Scientist: Which surface of the 8-oxo-dGTP diphosphatase YtkD from Bacillota does this minibinder cover?

Target: MLEVKFYDSVDDSLLKFAVIVSQSNGKWVFCKHKERDTYEVPGGHREAGESILETAKRELQEETGAIRFDMKPLCVYSVTGKTRVNDTGEESLGLLCYAEITEFATELHSEMEKIVLLGELPEEWTYPLIQPKLIEKYLQMKNTIDFRLRA

Starting binder: QRREIDARDVQSGAPEGPRVDIRADLAPAPDDPDISVLYALYRHEDADGNITLYRFEARLPASVTEDEVLAVLRERKVVVQAEIRAEEAAKAAR

This is the structural model for those sequences.
């Protein structure tokens, strides 16, 4: 059983990955893997020496080719595995961000073959138990006073 | 030095098929003065307004001519158009 939880903040050192809900000109931005007919929210694991926000910016650029964008952190979220989920220490924490992308590069530095800009959310997700919940969290937060003032 | 390739004739010309907009740049490889890298972006917008960005790069001799670069872009256009057709056919079969 896969579980997703949300937190306001935690110590930066606990954050292992970043995921970025992205839009460009009113369209949702997703990665589409070459051999899968599913969509992914851009993101990836932290590298040595990075802050988590540096991870988020790097992963967005690498996976989408974004070169001009405005990024804001949303919250922390966790993913816990299913049959071992009641084992302490198995929870993995990441930063959820939002980005408005205004310019894409010609080149891409990731294995992802295609970037799609969609007017409506897709139905087929690479991680269907996680990624729709991240989108929902963004939609809940986007009109809050706190989120708008972060810009 | 990185330079933009004028791909307008490739974009609007043959072969017939789904429309794509093409941007392309040619730049020296940073690791080899005898190599240039072609970077290309093919953009397709479908009837619903959804956009797909197809990226391509190729390592070419630094002596490559403009006509040879355009030929490479035309060959890749065929590949991208075939993929667009396959995706449209898969969508229609659902």
């Amino acid at each position: 059983m896969l579980e997703v939880k949300f937190y306001d903040s935690v110590d930066d050192s606990l954050l292992k990955f970043a995921v970025i809900v992205s839009q460009s000109n009113g369209k949702w931005v997703f990665c589409k893997h070459k051999e899968r007919d599913t969509y992914e929210v851009p993101g990836g694991h932290r590298e040595a020496g990075e802050s988590i926000l540096e991870t988020a910016k790097r992963e967005l650029q690498e996976e989408t080719g974004a070169i001009r964008f405005d990024m804001k952190p949303l919250c922390v979220y966790s993913v816990t595995g299913k049959t071992r989920v009641n084992d302490t220490g198995e929870e993995s924490l990441g930063l959820l961000c939002y980005a408005e992308i205004t310019e894409f590069a010609t080149e891409l530095h990731s294995e992802m073959e295609k970037i799609v800009l969609l007017g409506e959310l897709p139905e087929e997700w690479t991680y269907p138990l996680i990624q729709p919940k991240l989108i929902e969290k963004y939609l809940q937060m986007k009109n809050t006073i706190d989120f708008r003032l972060r810009a | 030095q990185r330079r933009e390739i004028d791909a307008r004739d490739v974009q609007s010309g043959a072969p017939e098929g789904p429309r794509v907009d093409i941007r392309a740049d040619l730049a020296p490889a940073p690791d080899d003065p005898d190599i240039s890298v072609l970077y290309a972006l093919y953009r397709h917008e479908d009837a619903d307004g959804n956009i797909t960005l197809y990226r391509f790069e190729a390592r070419l001799p630094a002596s490559v001519t403009e006509d040879e670069v355009l030929a490479v872009l035309r060959e890749r256009k065929v590949v991208v158009q075939a993929e667009i057709r396959a995706e449209e056919a898969a969508k229609a079969a659902r």

Colleague: It covers a strand edge and a nearby loop. The binder's third strand pairs with the target's I115 and L117 through backbone hydrogen bonds, while its sheet lies against the target's F104 to L108. All structures and binding outcomes here are computed, not measured.

Scientist: Taking the starting binder as the reference, is R2E+R23T+I51L+R94N a downgrade?

Colleague: Yes, a large predicted downgrade, with no reliable pose. In the reference, R2 pairs with the target's E107, R23 hydrogen-bonds to its F104 backbone, I51 packs against its K27 and L117, and R94 pairs with its D37. Glutamate at position 2 could repel E107, but the blame cannot be divided.

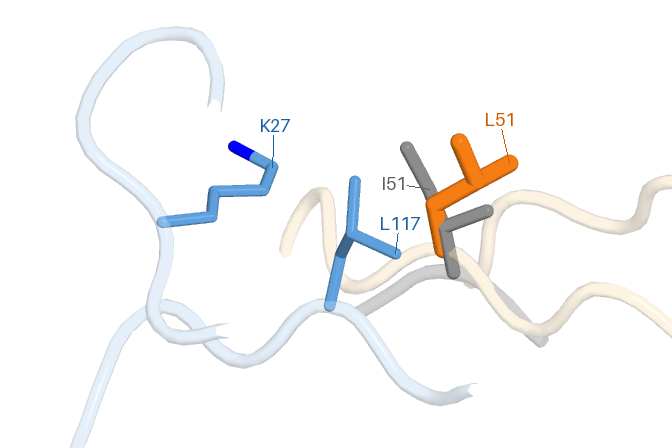
I51L near the target's K27 and L117, with the old side chain gray, the new one orange and target residues blue. Each close-up shows one of several predicted models, with close polar atoms joined by dashes; the text follows the consensus of the predictions, so the two can differ.

Scientist: Does I51V+R76M+R94K make the binder less effective?

Colleague: Yes, far less in the prediction, which finds no convincing complex. Valine offers less surface to the target's K27 and L117, lysine keeps the charge at position 94, and R76 has no steady target contact to lose. Poorer packing is plausible but unproven.

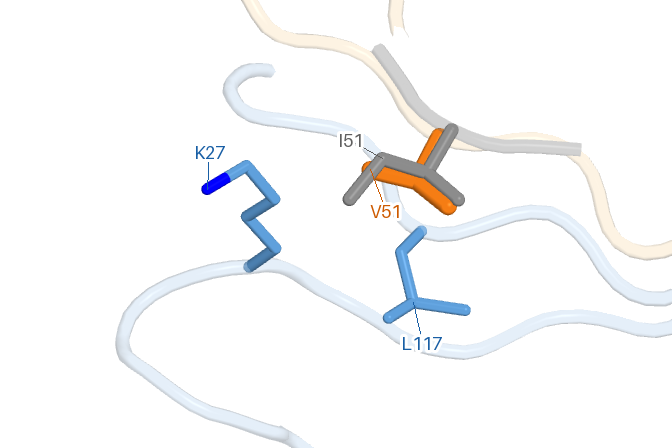
I51V beside the target's K27 and L117.

Scientist: Is binding stronger or weaker with Y39F+L53Q+R94M?

Colleague: Stronger, as modelled, so this variant becomes the reference. On the second strand, F39 keeps contact with the target's E107 but loses T106. Q53 retains the backbone pairing with I115 and packing against F104 and I115, but loses L117. M94 gives up the D37 salt bridge. These losses don't explain the gain, though that bridge looks dispensable.

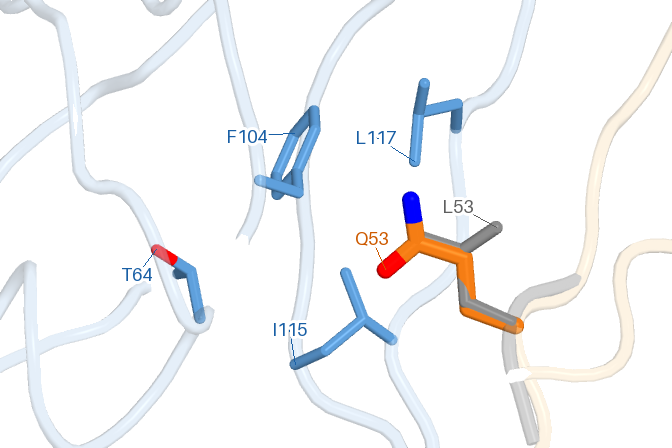
L53Q among the target's T64, F104, I115 and L117.

Scientist: Is R2E+R23Y+A40E predicted to bind more strongly?

Colleague: No, much more weakly, and its placement is uncertain. The reference's R2, R23 and A40 all touch the target's T106, A40 only faintly. Adding glutamates near the target's E107 may be unfavorable, and tyrosine is unlikely to reproduce arginine's bond to the F104 backbone.

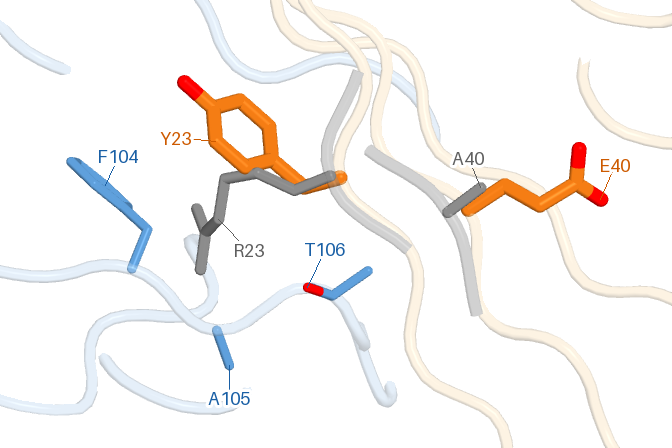
R23Y+A40E beside the target's F104, A105 and T106.

Scientist: Does F39R+I51T+T52V+Q53E lose or gain affinity?

Colleague: It loses a great deal of predicted affinity, and no dependable pose emerges. Positions 51 to 53 belong to the pairing strand, with T52 resting against the target's K114 and V116. Threonine and glutamate may suit the hydrophobic L117, I115 and F104 poorly, while F39R removes a ring that lies against the target's E107.

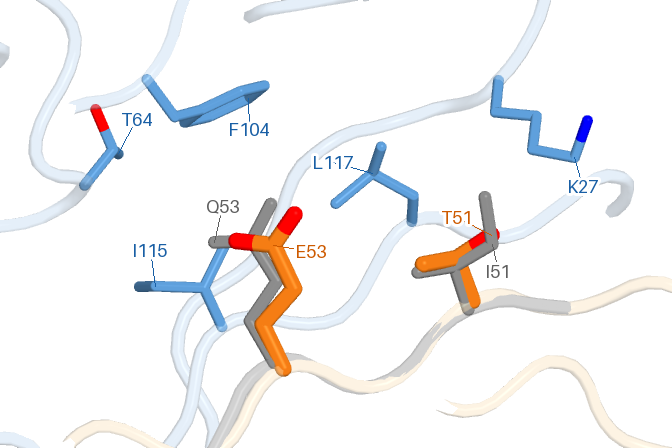
Q53E and I51T near the target's K27, F104, I115 and L117, with the variant laid onto the earlier design's pose.

Scientist: Is R23K+Q53E+R55K+E57L an upgrade or a downgrade?

Colleague: A steep computed downgrade, without a trustworthy complex. R23 and R55 hydrogen-bond to the target's backbone, at F104 and at A105 and T106 respectively, whereas E57 only grazes its E107 and L108. Lysine preserves charge but not arginine's bonding geometry. Q53E could also be responsible.

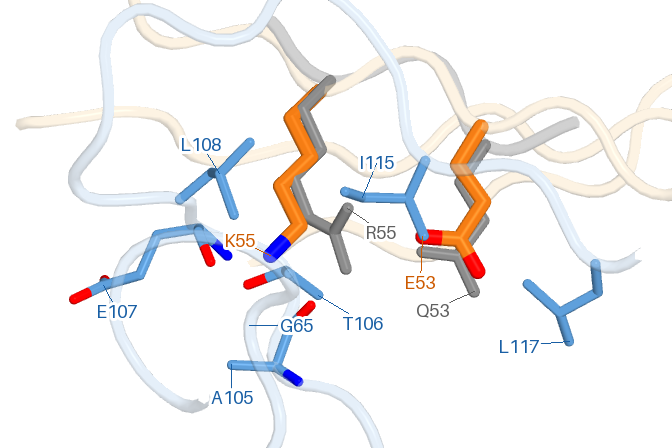
R55K and Q53E near the target's A105 to L108, I115 and L117, with the variant laid onto the earlier design's pose.

Scientist: Should E83V count as a downgrade from the reference?

Colleague: Yes, it is a predicted downgrade. E83, on the binder's second helix, forms a salt bridge with the target's K114, while valine makes no lasting contact. The bridge apparently outweighs any repulsion from the target's nearby E113.

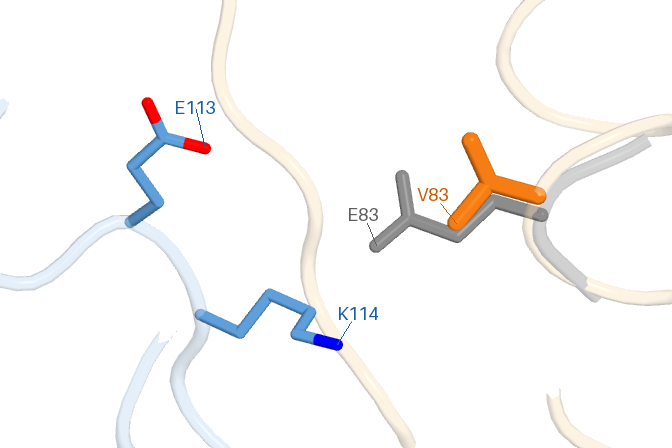
E83V beside the target's E113 and K114.

Scientist: Does D25H+I51Y+Q53M+E87W leave the binder less effective?

Colleague: Yes, it is expected to be much less effective, and its docking is unresolved. It replaces D25, which hydrogen-bonds to the target's T106, and E87, which pairs with its K114. It also alters packing residues on the pairing strand, where tyrosine may crowd the target's K27 and L117. Any of these could contribute.

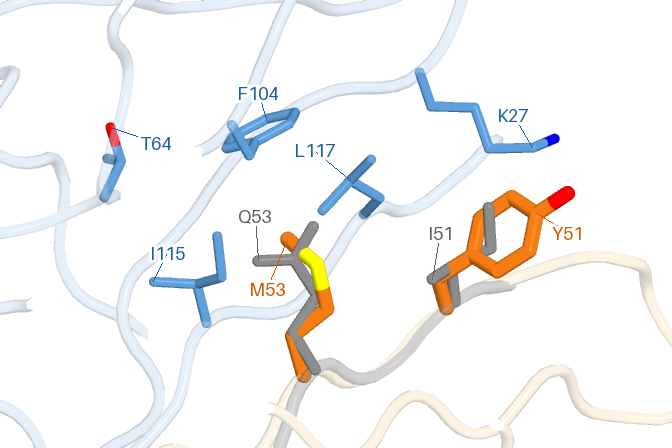
Q53M and I51Y near the target's K27, F104, I115 and L117.

Scientist: Which word fits R19V+Q53L+E57K, stronger or weaker?

Colleague: Weaker, according to the prediction. L53 regains contact with the target's L117, but K57 loses the faint contact with its E107 and L108, and the binder's R2 loses a hydrogen bond to T106. Position 19 has no steady target contact either way. The cost may lie at the loop, so leucine itself cannot be blamed.

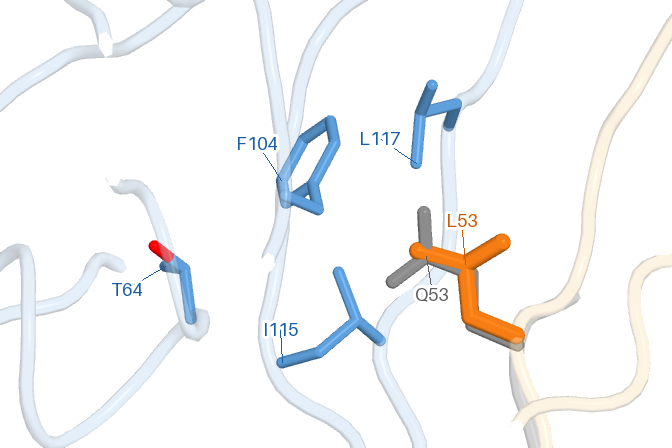
Q53L among the target's T64, F104, I115 and L117.

Scientist: Is R55H predicted to bind more strongly?

Colleague: Yes, it appears to, and it becomes the reference. Histidine keeps the packing against the target's E107 and L108, but loses arginine's T106 packing and its bonds to the A105 and T106 backbone. Meanwhile the binder's Q53 reaches the target's L117. Perhaps the compact ring lets the strand settle better.

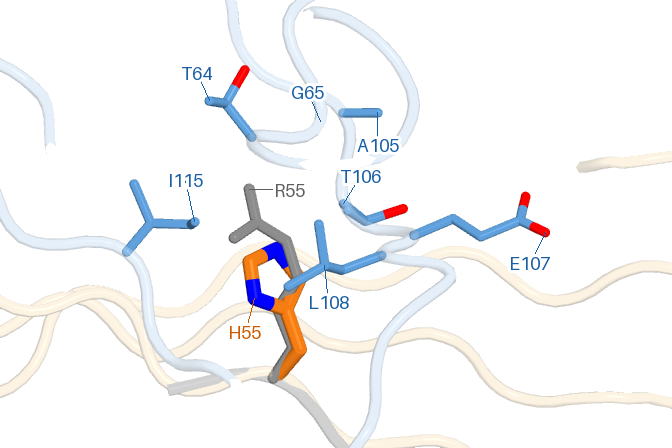
R55H beside the target's T64, A105 to L108 and I115.

Scientist: Does F39M gain or lose affinity?

Colleague: It loses predicted affinity. F39 now touches both T106 and E107 on the target, whereas methionine touches only E107. The binder's R23 and H55 gain hydrogen bonds to T106, but lose packing against T106 and E107 respectively. A rigid ring may support this loop better than a flexible chain.

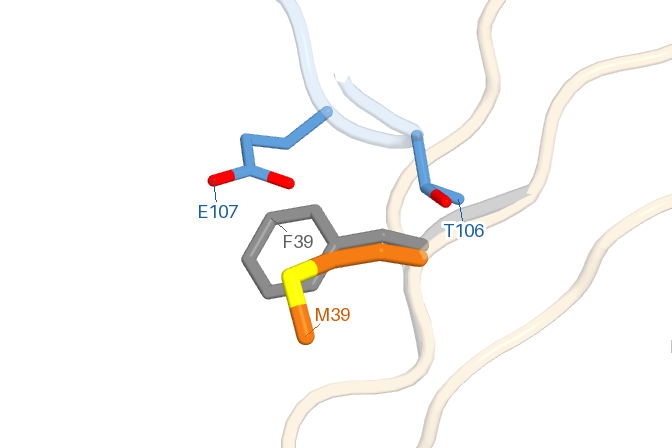
F39M beside the target's T106 and E107.

Scientist: Would R23A+A24D+Y54F be an upgrade or a downgrade?

Colleague: A major downgrade in the prediction, with no settled binding mode. Alanine cannot supply R23's bond to the target's F104 backbone, and aspartate adds charge where A24 brushes its T106. Y54F removes just a hydroxyl from the ring lying against its K114, so it seems the mildest mutation, though none is isolated.

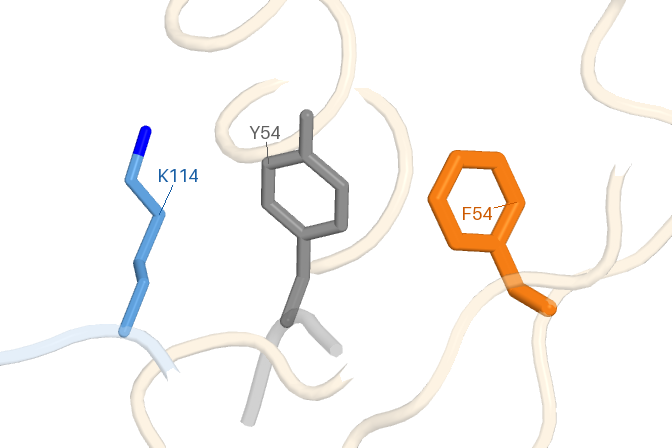
Y54F beside the target's K114, with the variant laid onto the earlier design's pose.

Scientist: Is F39P+Q53L+Y54K+V78P a step down from the reference?

Colleague: No, it is a predicted upgrade and becomes the reference. P39 keeps contact with the target's T106 and E107. L53 adds packing against F104 while retaining I115 and L117. K54 only skims the target's E113 and K114, and P78 has no steady target contact. The binder's H55 gains a bond to the A105 backbone and packing against T106, although L41 loses T106 and E87 now sits near the like-charged E113. Leucine's hydrophobic fit may help, but the credit belongs to the combination.

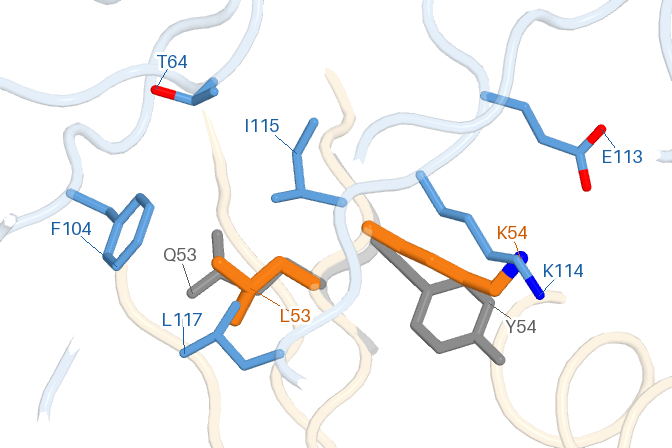
Q53L and Y54K near the target's F104, E113, K114, I115 and L117.

Scientist: Does P39Q+A40S+T52V reduce the binder's effectiveness?

Colleague: Yes, sharply in the prediction, leaving no credible pose. P39 lies against the target's T106 and E107, A40 barely reaches T106, and T52 rests on its K114. Flexible glutamine may fit the loop less well than proline, but the serine and the loss of threonine's hydroxyl remain suspects too.

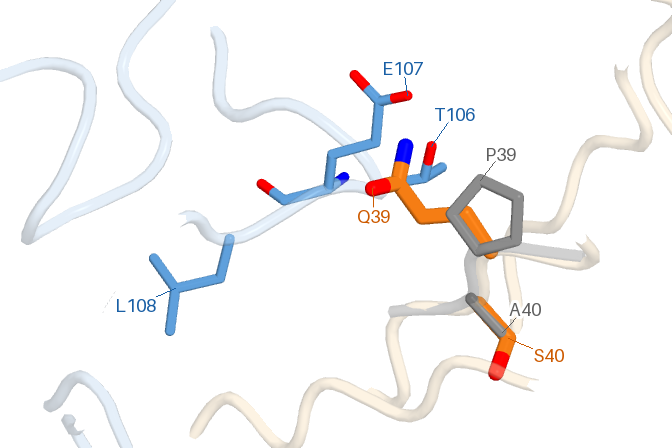
P39Q and A40S near the target's T106, E107 and L108, with the variant laid onto the earlier design's pose.

Scientist: With R23A alone, is binding stronger or weaker?

Colleague: Far weaker, as computed, and the complex can no longer be placed reliably. Arginine reaches from the first strand to bond with the target's F104 backbone and pack against T106, and alanine is too short for that. This suggests an anchor, whose loss may also have hurt the earlier variants that replace R23.

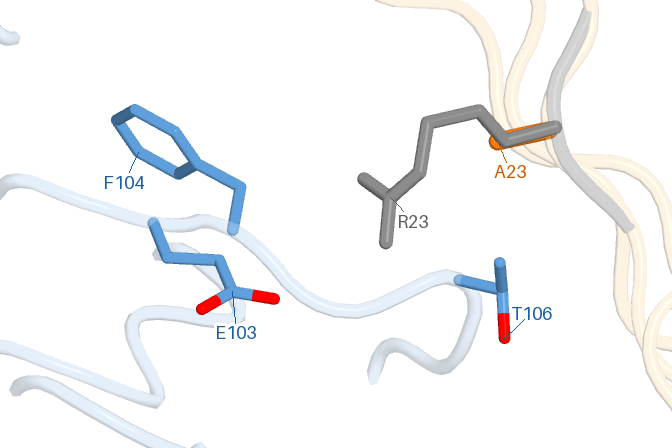
R23A near the target's E103, F104 and T106, with the variant laid onto the earlier design's pose.

Scientist: Is N50Y expected to bind more strongly?

Colleague: No, it appears to bind far more weakly, with no well-defined pose. At the start of the pairing strand, N50 packs against the target's L118 and hydrogen-bonds to its G119 backbone. A bulky ring probably cannot reproduce that close polar fit.

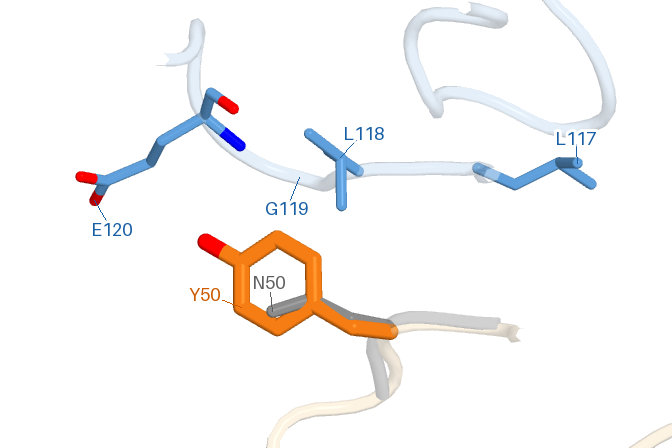
N50Y near the target's L117, L118, G119 and E120, with the variant laid onto the earlier design's pose.

Scientist: Which design comes out best overall?

Colleague: The one carrying Y39P+Y54K+R55H+V78P+R94M, with position 53 back to leucine. Its predicted binding is far better than the starting binder's, and its interface is modelled with confidence.

Final binder: QRREIDARDVQSGAPEGPRVDIRADLAPAPDDPDISVLPALYRHEDADGNITLKHFEARLPASVTEDEVLAVLRERKPVVQAEIRAEEAAKAAM

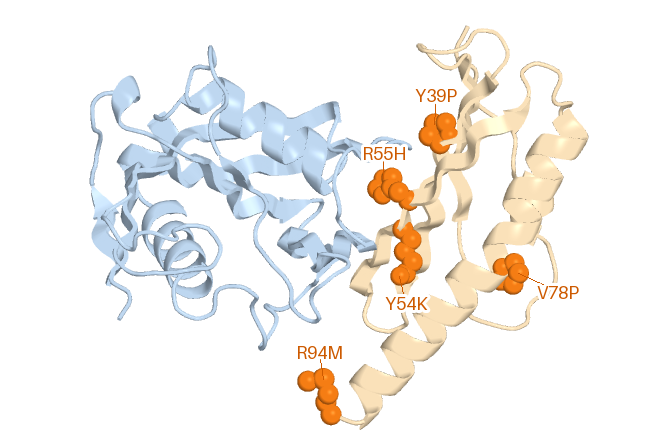
The whole final complex, with the target pale blue, the binder pale orange and side chains that differ from the start as orange spheres.

Scientist: So what does this target want from a binder?

Colleague: The predictions favor a strand paired with the target's I115 and L117, with hydrophobic I51 and L53 covering L117, I115 and F104, though glutamine is tolerated at 53. Small, polar N50 secures one end at the target's G119.

At the target's F104 to L108, they favor arginine at binder position 23, histidine over arginine at 55, and a ring such as proline or phenylalanine at 39. The binder's R2 and D25 add polar contacts with the target's T106, and R2 also pairs with E107. Acidic helix residues suit the target's K114: E87 makes the final salt bridge, and removing E83 is costly in an earlier design.

The clearest mutations to avoid are alanine at 23, tyrosine at 50 and, less severely, methionine at 39. Glutamate at 2 or 53 and replacements of I51 also accompany large predicted losses, but only in combination with other mutations.